Designing an Antibody Fv Against a Charged Helical Surface of a Bacterial Synthase

Some protein surfaces ask a binder to do two things at once. The site considered here is built mostly from helices that display lysines, arginines and glutamates close together, so a charge that suits one residue may repel its neighbor. Beside them lie less polar patches and loops whose exposed backbone can hydrogen-bond. A binder has to match charge in one place and offer shape and grease in another.

The target is 6-carboxy-5,6,7,8-tetrahydropterin synthase from Bacteria, an enzyme of the pathway to queuosine. The binder is an antibody Fv, a VH and a VL domain. Every structure and every outcome below is computed; nothing has been measured. Residues are numbered sequentially along each chain shown.

Target sequence: MGVYEVIVSSRFSARHGVALPGGVMEEPHEHVWVITASFRADELDENGFVIDFTKVQKALNEIVAELEGNDLNKLLANQNGSATAECLAEYLAGKLSQRVGRDVYYVRVSEAPGCSAAFYPTGEGT

Starting design: VH: EVQLQQSGPELVKPGASVKISCKASGYNFTSSDINWMKQSPEKSLEWIGEIDAEDDEITDNQKFKAKATLTVDKSSSTAYMQLKSLTSEDSAVYYCARTDLEYWGQGTSVTVSS VL: DIVLTQSPASLAVSLGQRATISCRASESVKGKSINFVQWYQQKPGQPPKVLIYAGSFLNSGVPARFSGSGSGTDFSLNIHPVEEDDIAMYFCQQSKKKPWTFGGGTKLEIK

The predicted pose of the binder on its target:
Amino acid sequence: MGVYEVIVSSRFSARHGVALPGGVMEEPHEHVWVITASFRADELDENGFVIDFTKVQKALNEIVAELEGNDLNKLLANQNGSATAECLAEYLAGKLSQRVGRDVYYVRVSEAPGCSAAFYPTGEGT
Amino acid sequence: EVQLQQSGPELVKPGASVKISCKASGYNFTSSDINWMKQSPEKSLEWIGEIDAEDDEITDNQKFKAKATLTVDKSSSTAYMQLKSLTSEDSAVYYCARTDLEYWGQGTSVTVSS
Amino acid sequence: DIVLTQSPASLAVSLGQRATISCRASESVKGKSINFVQWYQQKPGQPPKVLIYAGSFLNSGVPARFSGSGSGTDFSLNIHPVEEDDIAMYFCQQSKKKPWTFGGGTKLEIK
Repeated sequence: MGVYEVIVSSRFSARHGVALPGGVMEEPHEHVWVITASFRADELDENGFVIDFTKVQKALNEIVAELEGNDLNKLLANQNGSATAECLAEYLAGKLSQRVGRDVYYVRVSEAPGCSAAFYPTGEGT
Repeated sequence: EVQLQQSGPELVKPGASVKISCKASGYNFTSSDINWMKQSPEKSLEWIGEIDAEDDEITDNQKFKAKATLTVDKSSSTAYMQLKSLTSEDSAVYYCARTDLEYWGQGTSVTVSS
Repeated sequence: DIVLTQSPASLAVSLGQRATISCRASESVKGKSINFVQWYQQKPGQPPKVLIYAGSFLNSGVPARFSGSGSGTDFSLNIHPVEEDDIAMYFCQQSKKKPWTFGGGTKLEIK
């Protein structure tokens, strides 16, 4: 039995820093963040869609536009106290799910080519 | 910064109509929906409906379908809600809010006096 | 329509203590794993401000002393430690099914 998947992506520039050994916070620095979000379904809707990816792309772009040019440590400080790619992935998974009214399967966040972190709201992606 | 600026307080007579504006700034207006809520002193918040600012598609609460008409003007980045055939039950504060209710206007007080 | 029942209607809590506000939905507001429930704070003369979205996710800029929990039909907003700035009305709201609906509200006071 197959599963259908719709994937959208977006990018933005924002600053962050992470904790260094000894509890000192790294100076914030600029990254280009690449965001990938996935929605899945076992069955297509009456129009043959998993979800309307044009609406999902619009929602994702709007959400990342709010992050553009900001300091993620300040924006996400109340999210486990750190602006890691993992924390950003979790934040975006909740935001995008709420915005589109439907669970994401995962959100993946990349801050450098070949390196990414993902959040799976179901916990099944482990 | 995202802002939704609503028109000012309205004092109107029963049977009249009122048109509330909600001017958006700080984001791409057509990328989002505008939602409308009613808050009366004796009741919790009620969702009136939403309008997609791109294609004018409306989803409304059936309870308000005959009462409220939602429109948008893309050129001025402004959403409107017209309330008609006003009665004392329509006296409330009305709010506009963006797509998932993450940003709200300051509210518009409507008072229907006899 | 999905009915949201908040309790208590009014709550008085000492500074530094825990406040817990309950919201019960008449039917599940859970998708596959995300709960489509939000919590709002409303101070007198102001619009609601979102605190918690999608059940338990803390909105940007909201202090970590606010937390949301629960699943399906039963949800709680916790405030710990309660500060003077937390005096407000609190509402739950569901976004699972239209029409979207709100709880009746809970007034938090400091005793």

In the starting model, VH covers the charged helices: Asp52 and Glu54 form salt bridges with target Lys58, Arg98 pairs with Glu62 and Glu66, and Asp100 pairs with Arg99. VL covers the region from Leu75 to Gln79, the helix from Glu90 to Arg99, and the loops around Asp103 and Pro121. This design is the first incumbent, the running best against which each trial is compared.

Trial 1 makes two VL mutations, Tyr53Gln/Leu58Thr. The variant shows much poorer predicted binding, and the incumbent stays. Tyr53, a framework residue beside CDR-L2, hydrogen-bonds to the backbone of target Tyr91 and packs against Tyr91, Gly94, Lys95 and Gln98. Leu58, in CDR-L2, packs on Asn78. The variant's placement is too uncertain to read new contacts. A likely reason is that both replacements give up nonpolar surface, one of them an aromatic ring.

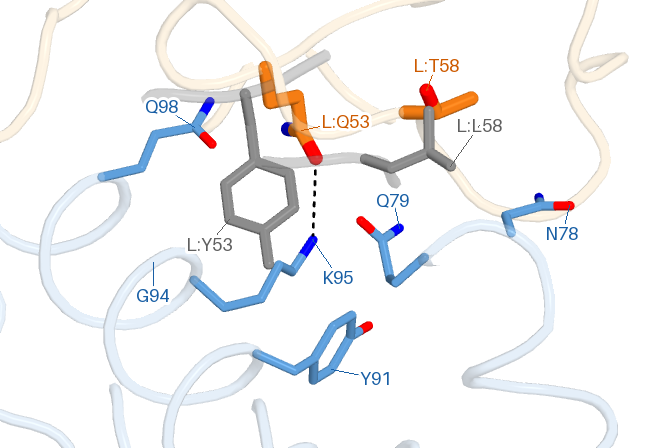
VL Tyr53Gln and Leu58Thr near target Tyr91, Gly94, Lys95, Gln98, Asn78 and Gln79, with the old side chains gray, the new ones orange and the target's residues blue. Dashes in these pictures mark polar contacts in a single prediction; the description keeps to bonds found in a majority of the models.

Trial 2 makes Ile34Lys/Ser60Leu in VL. Predicted binding of this binder to the target drops sharply, so neither mutation is kept. Ile34, in CDR-L1, packs on target Ser97, Asp103 and Pro121; Ser60, in CDR-L2, hydrogen-bonds through its side chain to the backbone of Leu75. The model of the variant gives no dependable interface. Perhaps a charged lysine sits poorly where a greasy side chain was packed, while leucine cannot make the serine's side-chain hydrogen bond.

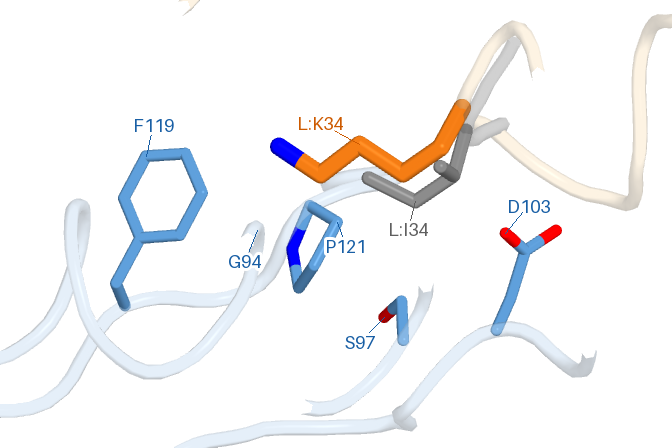
VL Ile34Lys near target Gly94, Ser97, Asp103, Phe119 and Pro121.

Trial 3 combines VH Asp100Arg with VL Phe57Asp. Seemingly, the variant's predicted affinity for the target is far lower than the incumbent's, which remains in place. Asp100, in CDR-H3, forms a salt bridge with target Arg99 and packs on Gln98; Phe57, in CDR-L2, packs on Glu90 and Gly94. No reliable new contacts can be described. Charge offers a plausible reason: the mutations bring arginine toward an arginine and aspartate toward a glutamate.

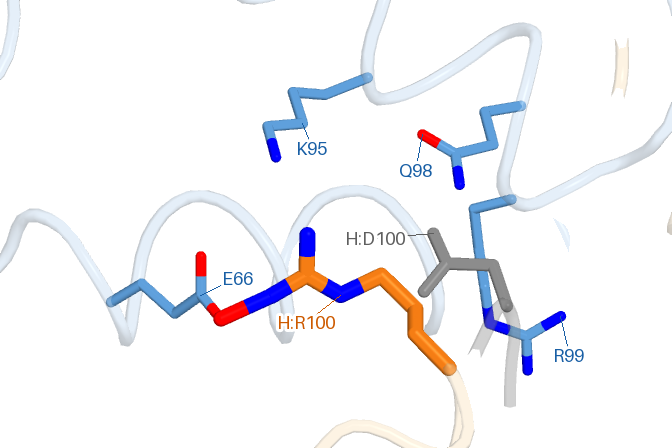
VH Asp100Arg near target Glu66, Lys95, Gln98 and Arg99.

Trial 4 joins VH Tyr103Phe with VL Phe36Val/Tyr53Phe. The model says this combination greatly weakens the interface with the target, and the incumbent stands. VH Tyr103 makes only slight contact with target Glu66. VL Phe36, in CDR-L1, packs on Gln98, Gly101 and Arg102, and Tyr53 makes the contacts described in Trial 1. The variant cannot be placed with confidence. The loss of an aromatic ring at position 36 may matter most, but the trial does not separate the three.

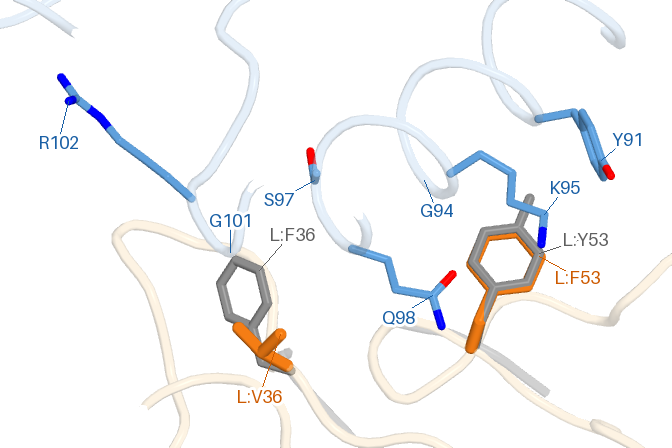
VL Tyr53Phe and Phe36Val near target Tyr91, Gly94, Lys95, Ser97, Gln98, Gly101 and Arg102.

Trial 5 makes Lys32Glu/Phe36Tyr in VL. Together they render the binder more potent at binding the target, by prediction, and both are carried forward. Residue 32 keeps its backbone hydrogen bond to target Asp103, but its side chain now brings a like charge near that aspartate. Tyr36 keeps the packing of Phe36, adds Ser97, and hydrogen-bonds to Asp103 and to the backbone of Arg102 and Asp103. Those added bonds are the likelier source of the gain, though the two mutations are not tested apart.

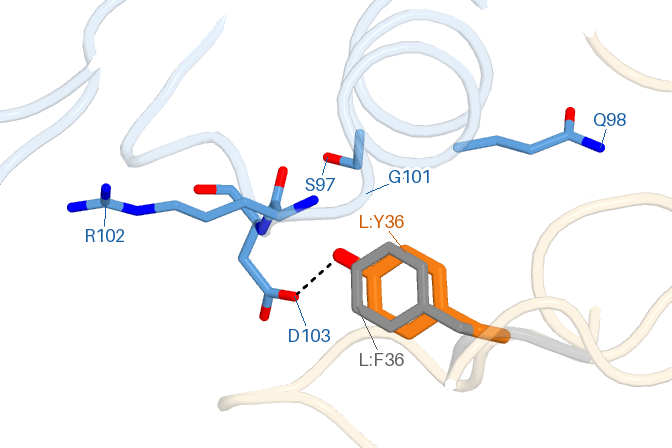
VL Phe36Tyr near target Ser97, Gln98, Gly101, Arg102 and Asp103.

Trial 6 pairs VH Thr30Ser with VL Tyr53Asp. When both are put into the new incumbent, predicted affinity for the target falls steeply, and they are dropped. Ser30 touches target Lys58 as lightly as Thr30 did. Asp53 gains a salt bridge with Lys95 and a hydrogen bond to Gln98, but loses the contacts with Tyr91 and Gly94. It seems that a small charged group does not make up for the missing aromatic ring.

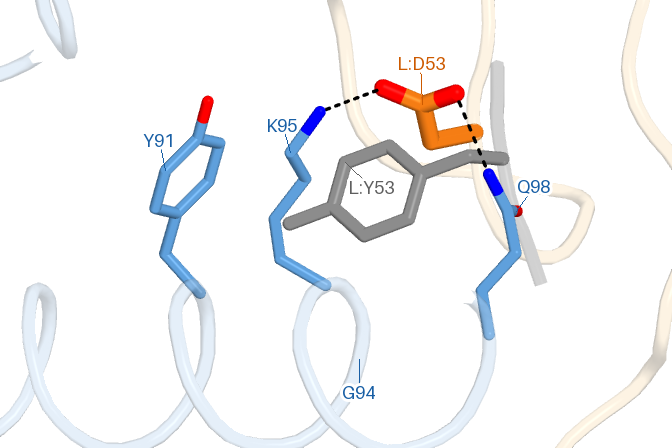
VL Tyr53Asp near target Tyr91, Gly94, Lys95 and Gln98.

Trial 7 pairs VH Ser31Lys with VL Gln38His. The variant shows about the same predicted binding, so the incumbent is retained. Lys31, in CDR-H1, now packs on target Glu62, while VH Ser32 and Arg98 lose their polar contacts with that residue. His38, in CDR-L1, still packs on Gln98 but loses the hydrogen bond Gln38 made there. The gains and losses may roughly cancel.

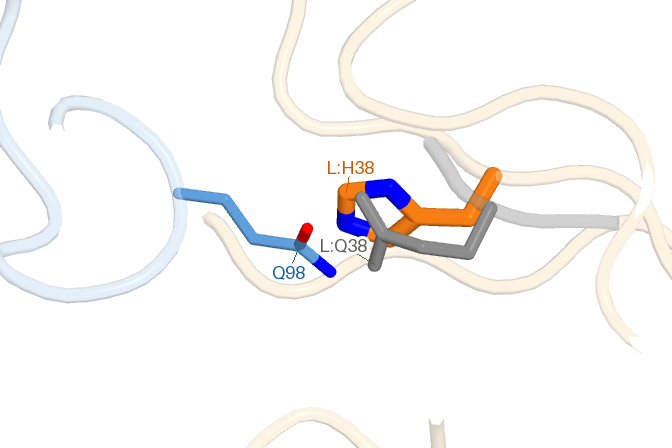
VL Gln38His near target Gln98.

Trial 8 pairs VH Tyr103Arg with VL Tyr53Ala. Predicted binding to the target drops by a large margin, and the incumbent is unchanged. In CDR-H3, Tyr103 packs on target Glu66, whereas Arg103 finds no steady partner. Ala53 keeps only a slight touch on Gln98. A new salt bridge between VH Asp100 and Lys95 does not rescue the variant. The small alanine probably leaves much of the surface once covered by tyrosine without a partner.

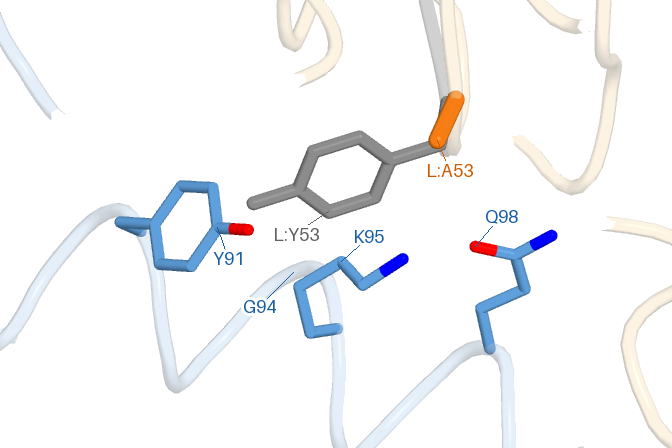
VL Tyr53Ala near target Tyr91, Gly94, Lys95 and Gln98.

Trial 9 places three glycines, VH Ser32Gly with VL Ser33Gly/Tyr36Gly. Seemingly, the variant's predicted affinity is far lower than that of the incumbent, which is kept. VH Ser32 hydrogen-bonds to target Glu62; VL Ser33 packs on Pro121 and Thr122; Tyr36 has the wide set of contacts gained in Trial 5. The new interface is not resolved. Removing the whole Tyr36 side chain is the largest loss of contact and a likely cause.

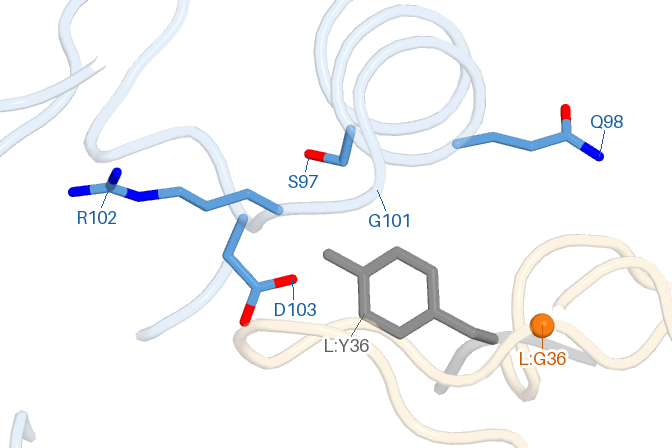
VL Tyr36Gly near target Ser97, Gln98, Gly101, Arg102 and Asp103.

Trial 10 combines VH Arg98His with VL Tyr36Trp/Leu58Val. The model says the set severely weakens the interface with the target, and nothing is carried forward. Arg98, in CDR-H3, forms salt bridges with target Glu62 and Glu66, and Tyr36 packs and hydrogen-bonds around Asp103; Leu58 makes only light contact with Tyr91. The predicted pose is not trustworthy. Tryptophan is aromatic but larger, and lacks tyrosine's hydroxyl, while histidine is a less dependable positive charge; either change could contribute.

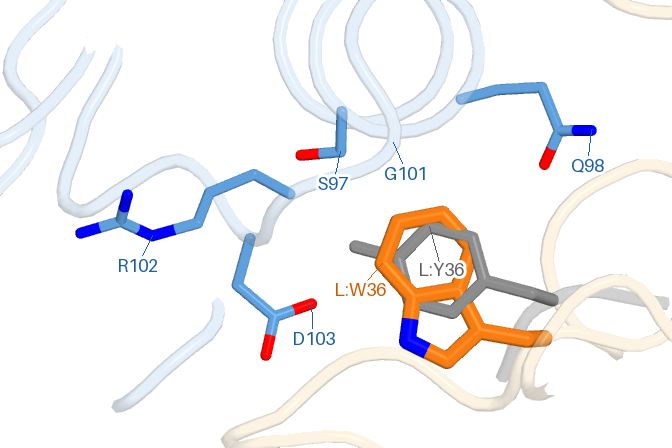
VL Tyr36Trp near target Ser97, Gln98, Gly101, Arg102 and Asp103.

Trial 11 joins VH Ser31Lys/Ser32Gly with VL Tyr53Arg. The three render the binder far less potent at binding the target, according to the prediction, and the incumbent holds its place. Gly32 keeps a hydrogen bond to target Glu62 through its backbone, but VH Arg98 loses its salt bridge there. Arg53 gives up tyrosine's packing and lies near Lys95, a like charge. That repulsion, along with the lost ring, is a reasonable explanation.

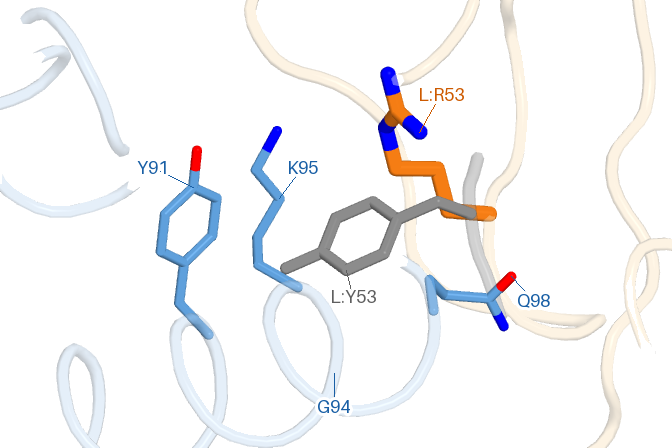
VL Tyr53Arg near target Tyr91, Gly94, Lys95 and Gln98.

Trial 12 makes Tyr36Phe/Phe57Tyr in VL. When both are put into the binder, predicted affinity for the target falls heavily, and the incumbent survives. Phe36 still packs on target Gln98, Gly101 and Arg102 but loses every hydrogen bond Tyr36 made. Tyr57 keeps its packing on Glu90 and Gly94 and loses Phe119. The missing hydroxyl at position 36 probably contributes, since phenylalanine has nothing to replace it.

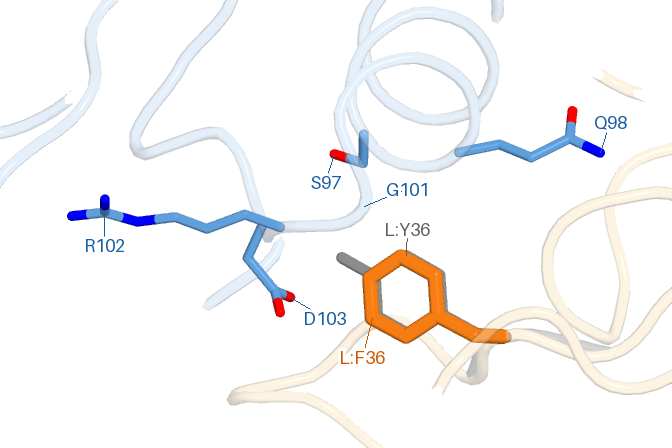
VL Tyr36Phe near target Ser97, Gln98, Gly101, Arg102 and Asp103.

Trial 13 combines VH Thr99Val/Tyr103Asn with VL Ile34His. The variant shows much poorer predicted binding, and the incumbent remains. Val99 packs on target Arg99 as threonine did, while Asn103 loses the contact with Glu66. His34 retains the packing on Asp103 and Pro121 and even adds a side-chain hydrogen bond to Asp103. These contacts do not account for so large a fall.

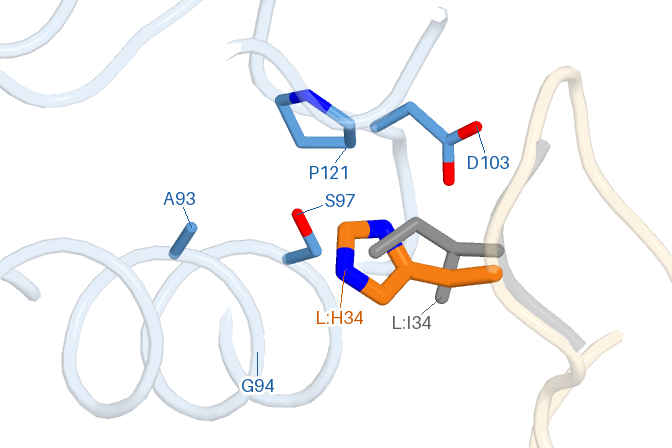
VL Ile34His near target Ala93, Gly94, Ser97, Asp103 and Pro121.

Trial 14 combines VH Thr99Ser with VL Ser33Ala/Tyr53Phe. Predicted binding to the target rises, and all three enter the incumbent. Ser99 still packs on target Arg99, and Ala33 keeps the backbone hydrogen bond to Asp103 and the packing on Pro121 and Thr122. Phe53 loses the hydrogen bond to the Tyr91 backbone but keeps all of tyrosine's packing. The ring therefore seems to matter more than the hydroxyl here, though the contacts do not explain the gain itself.

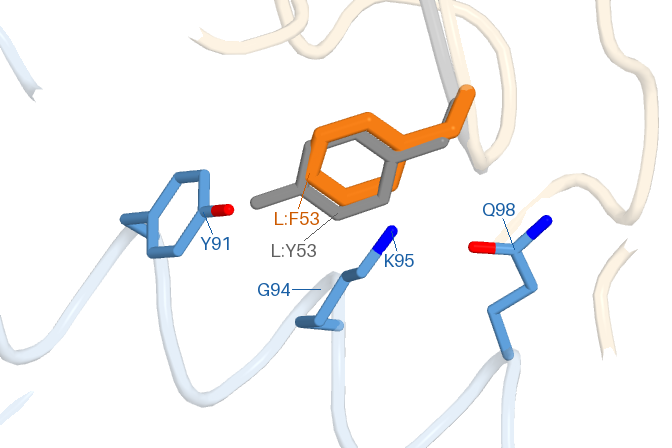
VL Tyr53Phe near target Tyr91, Gly94, Lys95 and Gln98.

Trial 15 pairs VH Tyr103His with VL Leu58Val. Seemingly, the variant's predicted affinity is about the same as the incumbent's, which is not replaced. His103 gains a hydrogen bond to target Glu66, while the smaller Val58 has less contact with Asn78. One modest gain may offset one modest loss.

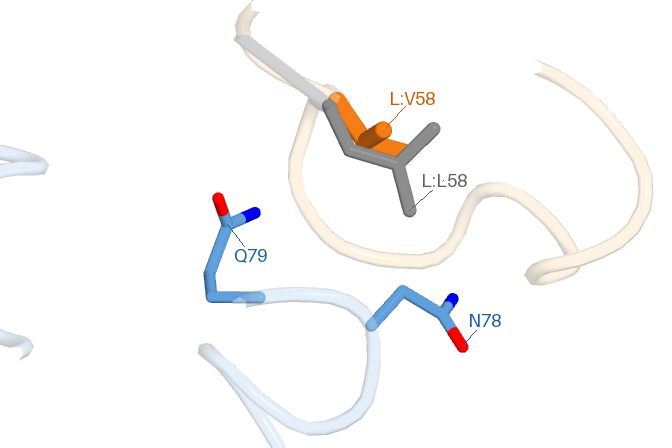
VL Leu58Val near target Asn78 and Gln79.

Trial 16 joins VH Asp56Gly with VL Tyr36Phe/Phe53Tyr. The model says this set weakens the interface with the target, and the incumbent stays. VH residue 56 has no steady target contact before or after. Tyr53 regains the hydrogen bond to the Tyr91 backbone, but Phe36 again loses those to Arg102 and Asp103 while keeping its packing. Losing the position 36 hydroxyl is the plainest candidate for the decline.

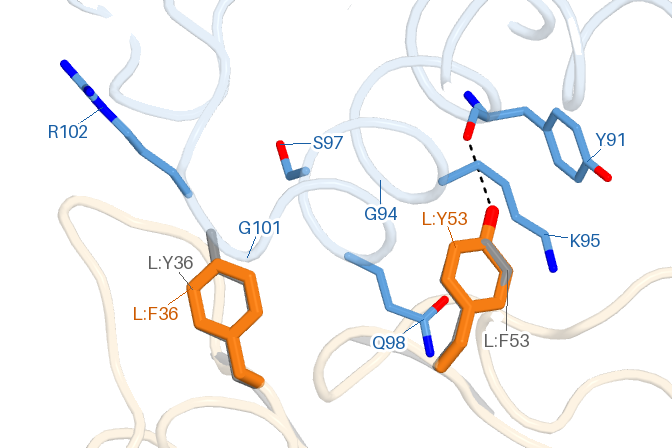
VL Tyr36Phe and Phe53Tyr near target Tyr91, Gly94, Lys95, Ser97, Gln98, Gly101 and Arg102.

Trial 17 makes Ser31Asp/Ser32Gly/Glu54Asp in VH. The three render the binder more potent at binding the target, in the model's estimate, and become part of the incumbent. Asp54, in CDR-H2, keeps the salt bridge with target Lys58 despite its shorter side chain. Asp31 packs on Glu62, an acidic neighbor, and Gly32 loses serine's hydrogen bond to it. The contacts give no clear reason for the gain.

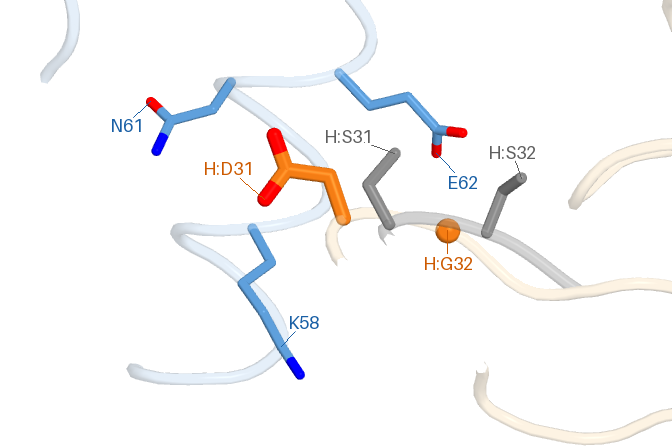
VH Ser31Asp and Ser32Gly near target Lys58, Asn61 and Glu62.

The Trial 17 variant is the overall best, and it is predicted to bind far better than the starting design.

Final design: VH: EVQLQQSGPELVKPGASVKISCKASGYNFTDGDINWMKQSPEKSLEWIGEIDADDDEITDNQKFKAKATLTVDKSSSTAYMQLKSLTSEDSAVYYCARSDLEYWGQGTSVTVSS VL: DIVLTQSPASLAVSLGQRATISCRASESVKGEAINYVQWYQQKPGQPPKVLIFAGSFLNSGVPARFSGSGSGTDFSLNIHPVEEDDIAMYFCQQSKKKPWTFGGGTKLEIK

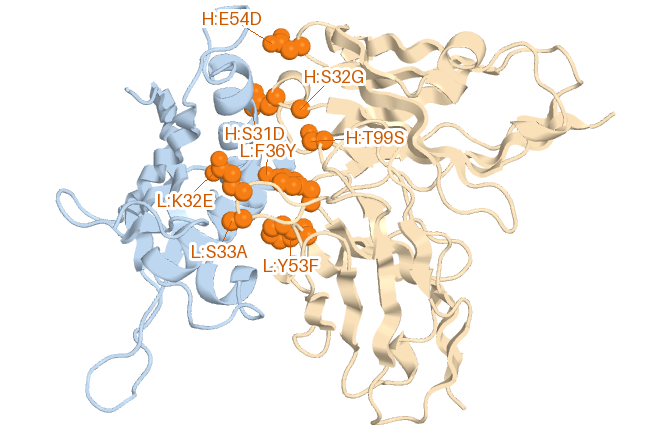
The whole final complex, with the target pale blue, the binder pale orange, and the side chains that differ from the start shown as orange spheres.

What this target wants, as far as the predictions go, is a VL that packs and a VH that matches charge. At VL position 36 they favor tyrosine, with an aromatic ring against Gln98, Gly101 and Arg102 and a hydroxyl for hydrogen bonding around Asp103; valine, glycine, tryptophan and phenylalanine all appear in losing combinations. At VL 53 they favor an aromatic ring over Tyr91, Gly94, Lys95 and Gln98. Phenylalanine serves in the best design, while glutamine, aspartate, alanine and arginine all accompany large predicted losses. Isoleucine at VL 34 and phenylalanine at VL 57 look worth keeping, though their replacements were never tested alone.

On VH, the final model sets acidic residues at 52, 54, 55 and 57 against Lys55 and Lys58, Arg98 against Glu62 and Glu66, and Asp100 against Arg99. Reversing the charge at 100 or weakening it at 98 coincides with large predicted losses, but always alongside other mutations. VH 31 and 32 and VL 58 appear more tolerant. The predictions advise against putting like charges together in the core of the interface, or trading a packed aromatic ring for a small or charged side chain, even when that side chain gains a salt bridge.